# Reshaping a nanobody against acylphosphatase

Our target is a bacterial acylphosphatase: MAADRAATHLILHGRVQGVFYRDWTVETARGLGLTGWVRNLPNGTVEAQLEGDEGAVAQMIEEMRDGPPRASVDRIERRDTEPQGFDSFARR

Our starting nanobody, numbered sequentially along its chain: DVQLQESGGGLVQAGGSLRLSCAASGSLSSFVLTGWWRQAPGKEREFVARINRGGSTRLADSVKGRFTISIDSAENTLALQMNRLKPEDTAVYYCFASRGRPYWGQGTQVTVSS

A model of the two together, with the target as the first chain:
Amino acid sequence: MAADRAATHLILHGRVQGVFYRDWTVETARGLGLTGWVRNLPNGTVEAQLEGDEGAVAQMIEEMRDGPPRASVDRIERRDTEPQGFDSFARR
Amino acid sequence: DVQLQESGGGLVQAGGSLRLSCAASGSLSSFVLTGWWRQAPGKEREFVARINRGGSTRLADSVKGRFTISIDSAENTLALQMNRLKPEDTAVYYCFASRGRPYWGQGTQVTVSS
């Protein structure tokens, strides 16, 4: 039984495209043992789904406030969701 | 497989200082992230500070200017120096580290009395 599993949907606003944000997200999330995905949206934002240990999800969100060196994150929209059971973390 | 053990907690009066340490069973340099979270009774866990492999630190706004995070490579410990403590800093402080998965310590109690 996966006690403390969490799932969260995020929209990240700011200078988040064209700065390697997605690749950075994949590496960082995998380092925390998270599953899910990250993608660019046409309106210039980044969308992500994070699933895994509740503490790891919380830590990942704190890391995403910084992002890679050239990123500038202005706002993160977050919504808790039901886990979908992804088995990896990947770019979309 | 990795064990984290916090120490240095205790009872201290407001305005005082404490230094927390977190010892790891493996080399701290092998983790991509290490840091501290805290949880007061009846509240959600709150981010305090982290340091990444490149040495970059981030502290929560509520502790900026009062707390400092560092790694002692010789002792293989992560430290949190806490100065000018306030009653609202009262919490159990948890060490964390990540390398392919998260690792959490069992926590050390910090109690700040006025």

Every structure and binding effect here is computed, and would need confirming by experiment.

## Arg50 to Glu

We begin in the nanobody's CDR2, changing Arg50 to Glu. The arginine lies against the target's Glu63 and forms salt bridges with it and with Asp66.

The mutant comes out far behind the starting design, our baseline, and has no reliable predicted pose. We have probably turned attraction into repulsion by putting an acid opposite an acidic patch.

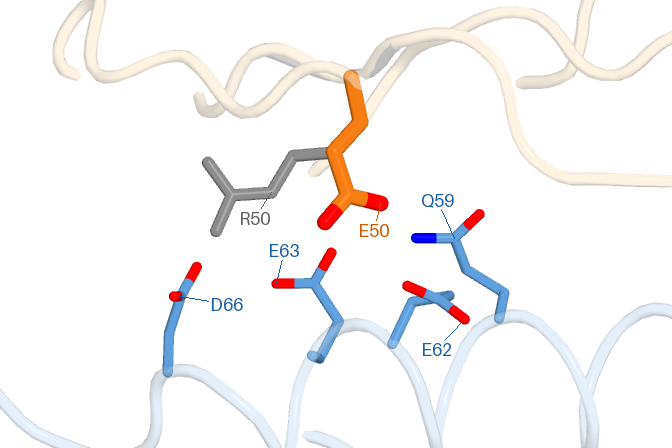
Arg50 (old, gray) to Glu (new, orange), overlaid on the earlier pose, with target Gln59, Glu62, Glu63 and Asp66 in blue. Only one of the repeated predictions is pictured each time, with dashes for its possible hydrogen bonds; the discussion ignores those that don't recur across predictions.

## Arg101 to Lys

Over in CDR3, we change Arg101 to Lys. The arginine's backbone hydrogen-bonds to the backbone of the target's Gly31.

This one ranks higher and becomes the baseline. Yet the lysine only grazes target Gly31, Leu32 and Gly33, so the contacts don't explain the gain.

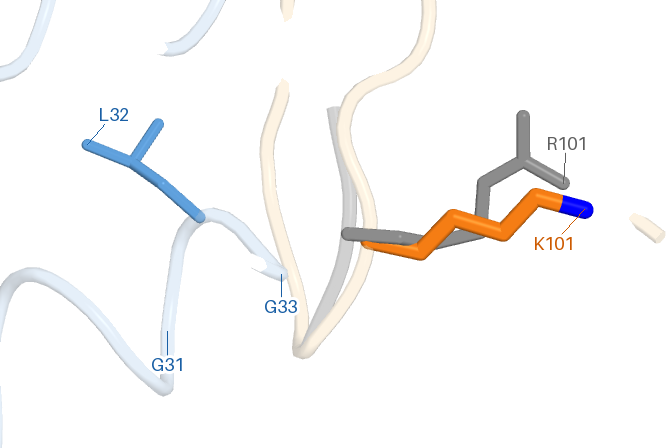
Arg101 to Lys, beside target Gly31, Leu32 and Gly33.

## Arg50 to Lys

Now take Arg50, with its salt bridges to target Glu63 and Asp66, and make it Lys.

In the prediction, the mutant comes out behind. Lysine keeps both bridges, so charge alone seems insufficient. Arginine's broad, flat tip may fit these acids better.

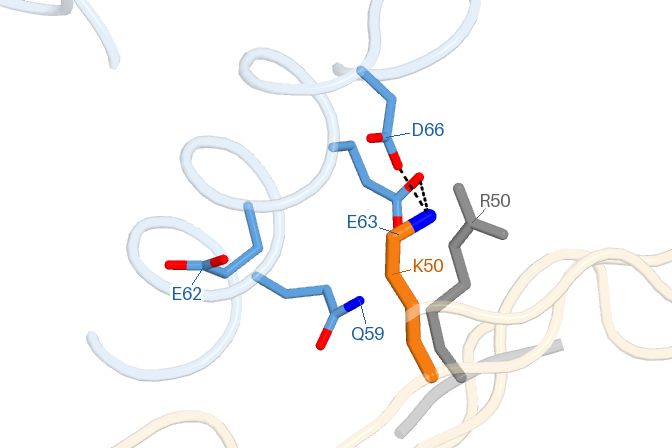
Arg50 to Lys, facing target Gln59, Glu62, Glu63 and Asp66.

## Val32 to Phe

In CDR1, the nanobody's Val32 rests against the target's Gly31. We change it to Phe.

The mutant ranks far higher, and we carry it forward. The ring keeps Gly31 and also reaches target Thr28. Glycine has no side chain, so it likely leaves an open stretch of helix that a ring covers better than valine. Meanwhile, the nanobody's Arg50 loses its bridge to target Asp66, which suggests that bridge is dispensable.

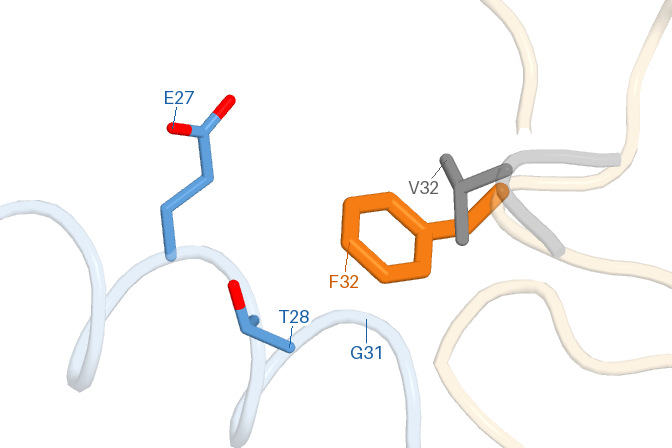
Val32 to Phe, against target Glu27, Thr28 and Gly31.

## Pro102 to Ile

Back in CDR3, Pro102 sits against the target's Asp53 and Ala56. What happens with Ile?

The prediction is about level, so the baseline stays. Isoleucine meets the same partners, and either nonpolar side chain appears to serve.

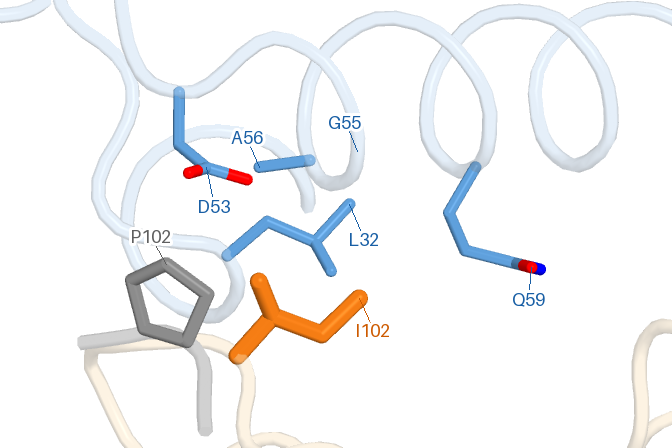
Pro102 to Ile, among target Leu32, Asp53, Gly55, Ala56 and Gln59.

## Leu33 to Met, Ser98 to Ala, Pro102 to Ile

Here we combine mutations. Leu33 in CDR1, touching target Gln59 and Glu63, becomes Met. Ser98 in CDR3, touching target Leu32 and hydrogen-bonding to Gly31's backbone, becomes Ala. Pro102, against target Asp53 and Ala56, again becomes Ile.

Together they come out ahead in the prediction, and all enter the baseline. Methionine and isoleucine keep their predecessors' partners, while alanine gives up the hydrogen bond but stays against Leu32. Flexible methionine may settle more easily, and alanine may suit its nonpolar neighbor. Isoleucine alone made little difference, but we can't divide the credit further.

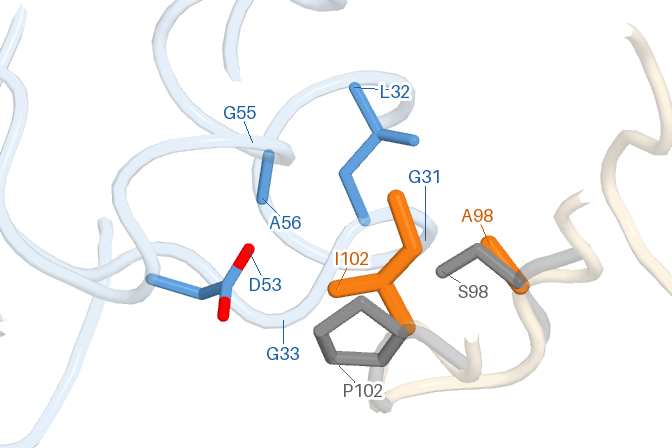
Pro102 to Ile and Ser98 to Ala, with target Gly31, Leu32, Gly33, Asp53, Gly55 and Ala56.

## Phe32 to Tyr, Met33 to Tyr, Ala98 to Phe

Next, the nanobody's Phe32, over target Thr28 and Gly31, becomes Tyr. So does Met33, beside target Gln59 and Glu63. Ala98, against target Leu32, becomes Phe.

This mutant ranks far lower, and its placement on the target is uncertain. Every mutation adds bulk, so crowding is plausible, though we can't blame any one of them.

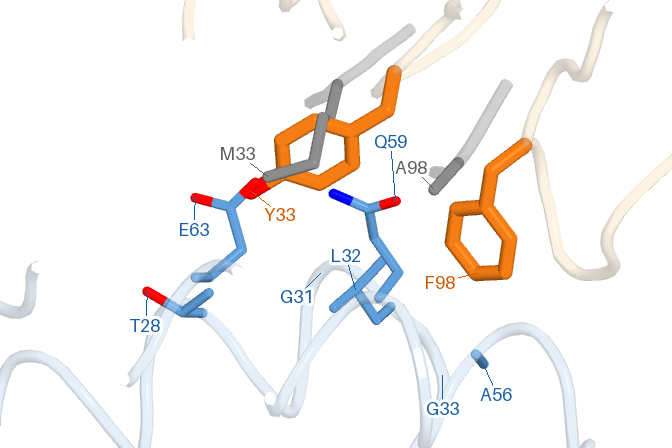
Met33 to Tyr and Ala98 to Phe, with target Thr28, Gly31, Leu32, Gly33, Ala56, Gln59 and Glu63.

## Thr57 to Ala

Thr57, in CDR2, makes no consistent contact with the target. We change it to Ala.

The ranking hardly moves, and we keep threonine. Alanine makes no lasting contact either, so this position probably contributes little.

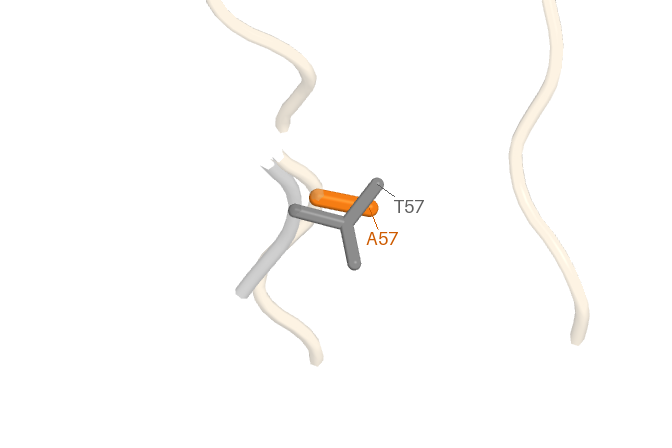
Thr57 to Ala, with no target residue near enough to draw.

## Arg50 to Lys, Phe96 to Thr, Ile102 to Thr

Arg50, bridged to target Glu63, becomes Lys. In CDR3, Phe96 leans on target Gln59, and Ile102 on Asp53 and Ala56. Both become Thr.

The combination falls far behind in the prediction. Lysine bridges to Glu63 and Asp66, but Thr96 scarcely reaches Gln59. Thr102 keeps Ala56, loses Asp53 and hydrogen-bonds to the backbone of target Leu32. Lysine was already unfavorable alone, and losing the ring may add to the cost.

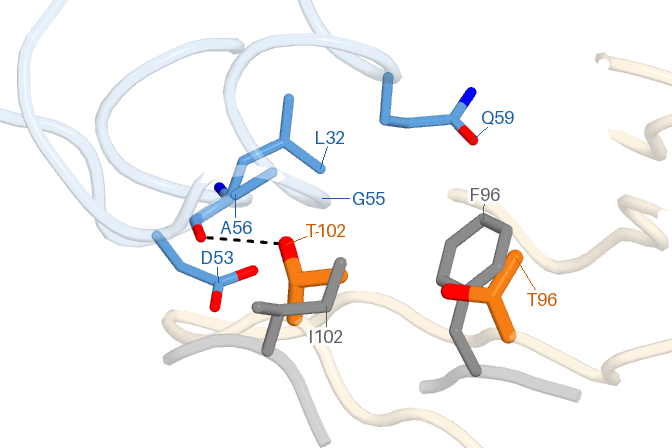
Ile102 to Thr and Phe96 to Thr, with target Leu32, Asp53, Gly55, Ala56 and Gln59.

## Ile102 to Asn

Now we change only Ile102, the neighbor of target Asp53 and Ala56, to Asn.

It ranks far lower. Asparagine retains just Ala56. Perhaps its polar amide is partly shielded from water here, without a hydrogen bond to compensate.

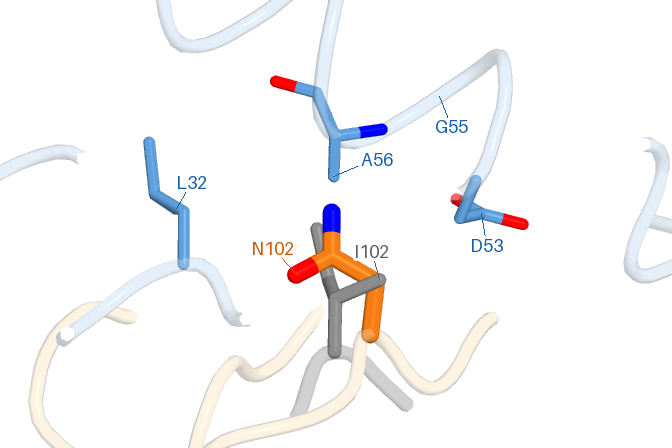
Ile102 to Asn, near target Leu32, Asp53, Gly55 and Ala56.

## Arg58 to Asn, Phe96 to Ile, Gly100 to Leu

The nanobody's Arg58, in CDR2, forms salt bridges with target Glu62 and Asp66 and hydrogen-bonds to Glu62's backbone. It becomes Asn. Phe96, against target Gln59, becomes Ile. Gly100 in CDR3, bonded backbone to backbone with target Gly31, becomes Leu.

The prediction puts this mutant far behind. Leu100 preserves the backbone bond, but Asn58 and Ile96 only brush their partners. The missing salt bridges are a likely cost, though they aren't tested separately.

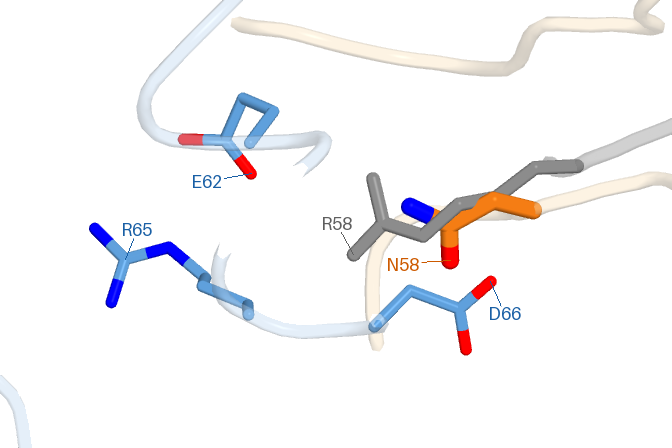
Arg58 to Asn, opposite target Glu62, Arg65 and Asp66.

## Phe96 to Ile

Let's take Phe96 to Ile by itself, replacing the ring that leans on target Gln59.

The mutant ranks lower. Isoleucine still meets Gln59, but the nanobody's Ala98 loses contact with target Leu32. The ring may offer a broader surface and help position the loop.

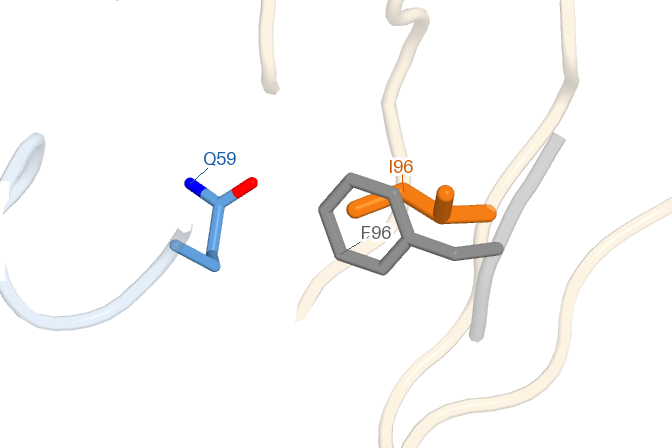
Phe96 to Ile, beside target Gln59.

## Arg50 to Tyr

We return to Arg50, lying against target Glu63 and bridged to it, and substitute Tyr.

This comes out far behind in the prediction. Tyrosine touches Glu63 and hydrogen-bonds to it, while the nanobody's Trp37 and Phe47 lose their packing against target Gln59. A neutral ring seems a poor substitute for arginine's charge and shape.

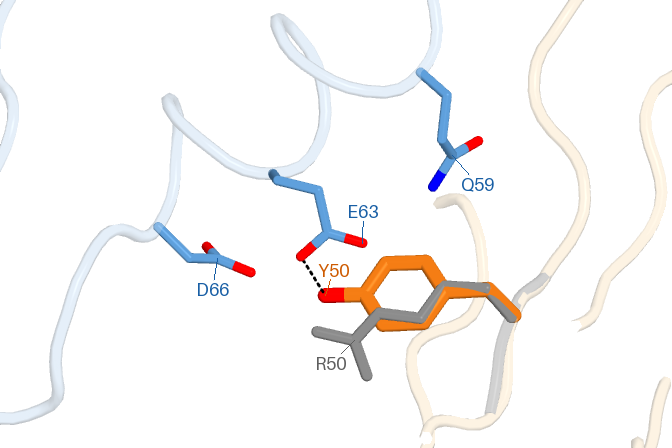
Arg50 to Tyr, with target Gln59, Glu63 and Asp66.

## Phe32 to Arg, Phe96 to Lys, Gly100 to Ser

The nanobody's Phe32, covering target Thr28 and Gly31, becomes Arg. Phe96, on target Gln59, becomes Lys. Gly100, with its backbone bond to Gly31, becomes Ser.

The mutant ranks far lower, with no dependable pose. Charges now replace rings that faced uncharged residues, which may disrupt the packing, but the individual effects are unresolved.

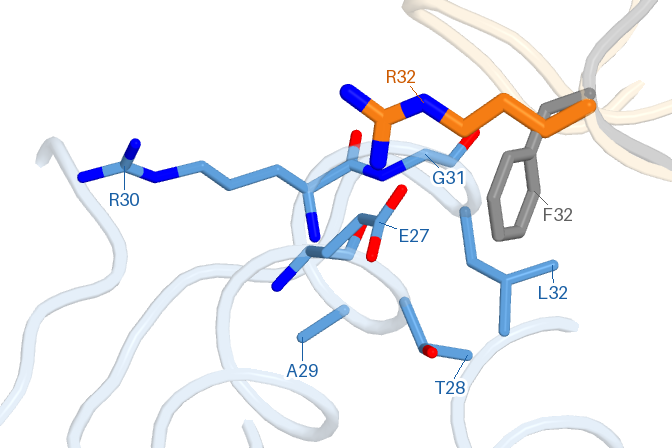
Phe32 to Arg, overlaid on the earlier pose, with target Glu27 through Leu32.

## Arg58 to Lys, Gly100 to Pro, Ile102 to Thr

Arg58, bridging to target Glu62 and Asp66, becomes Lys. Gly100, bonded to target Gly31, becomes Pro. Ile102, against target Asp53 and Ala56, becomes Thr.

We get roughly a tie in the prediction, and the baseline stands. Lysine preserves arginine's contacts. Proline rests on Gly31 and makes a backbone bond with target Gly33 instead. Threonine keeps Ala56 and hydrogen-bonds to the backbone of target Leu32. Like asparagine, it loses Asp53, so that loss alone probably doesn't explain asparagine's result. Gains and losses could also be canceling here.

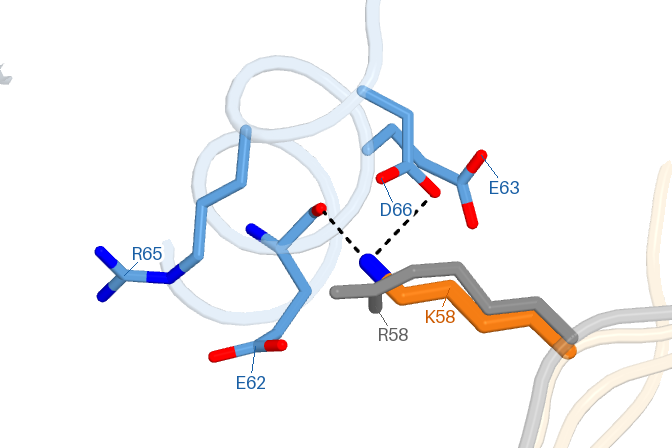
Arg58 to Lys, facing target Glu62, Glu63, Arg65 and Asp66.

## Phe96 to Leu, Gly100 to Thr, Lys101 to Asn

Within CDR3, Phe96, against target Gln59, becomes Leu. Gly100, bonded to target Gly31, becomes Thr. Lys101, grazing target Gly31, Leu32 and Gly33, becomes Asn.

This mutant ranks far lower. Thr100 and Asn101 both make backbone bonds with Gly31, but Leu96 hardly reaches Gln59, and the nanobody's Ala98 leaves target Leu32. That echoes the isoleucine mutant at 96, although the other mutations may contribute.

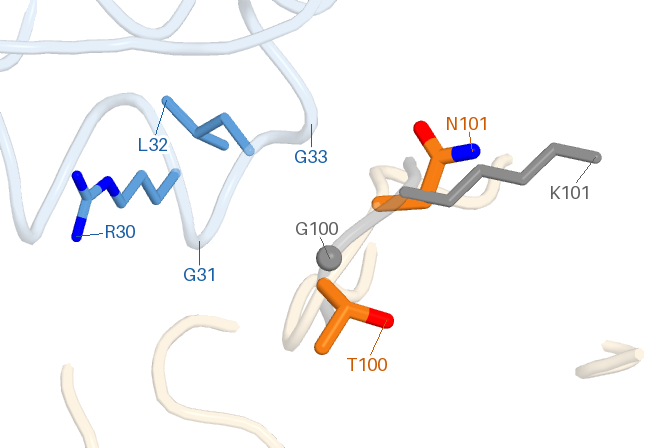
Gly100 to Thr and Lys101 to Asn, with target Arg30 through Gly33.

## What this target wants

Our best design carries Val32 to Phe, Leu33 to Met, Ser98 to Ala, Arg101 to Lys and Pro102 to Ile. It ranks far above the start, with a confidently predicted interface.

Its sequence is: DVQLQESGGGLVQAGGSLRLSCAASGSLSSFFMTGWWRQAPGKEREFVARINRGGSTRLADSVKGRFTISIDSAENTLALQMNRLKPEDTAVYYCFAARGKIYWGQGTQVTVSS

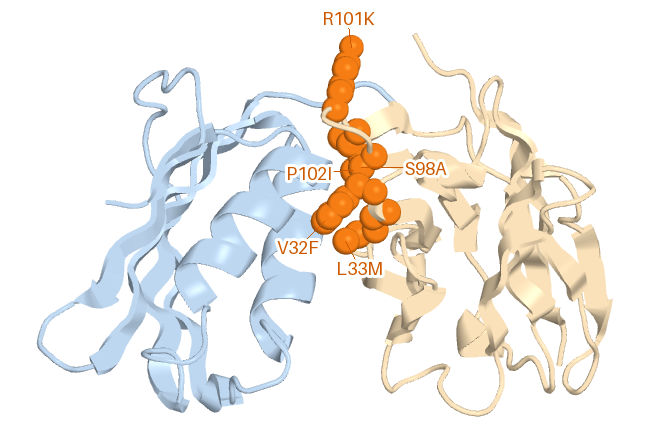
The final complex, with the target pale blue, the nanobody pale orange and the mutated side chains as orange spheres.

The predictions favor positive charge opposite the target's acidic helix: arginine at nanobody position 50 for Glu63, and arginine, or possibly lysine, at 58 for Glu62 and Asp66. They also favor phenylalanine at 32, over target Thr28 and Gly31, and at 96, against target Gln59.

Around these, Met33 and Ala98 do well together, and lysine is preferred to arginine at 101. Position 102 takes proline or isoleucine against target Ala56, and perhaps threonine. Gly100 supplies a backbone bond. Framework residues Trp37, Phe47 and Trp104, never varied, lie along the target's helix from Gly55 to Glu62.

The predictions argue against replacing Arg50, especially with an acid or a neutral ring, against giving up the ring at 96, and against asparagine at 102. They also discourage enlarging 32, 33 and 98 together. And extra hydrogen bonds or salt bridges do not, by themselves, promise stronger predicted binding.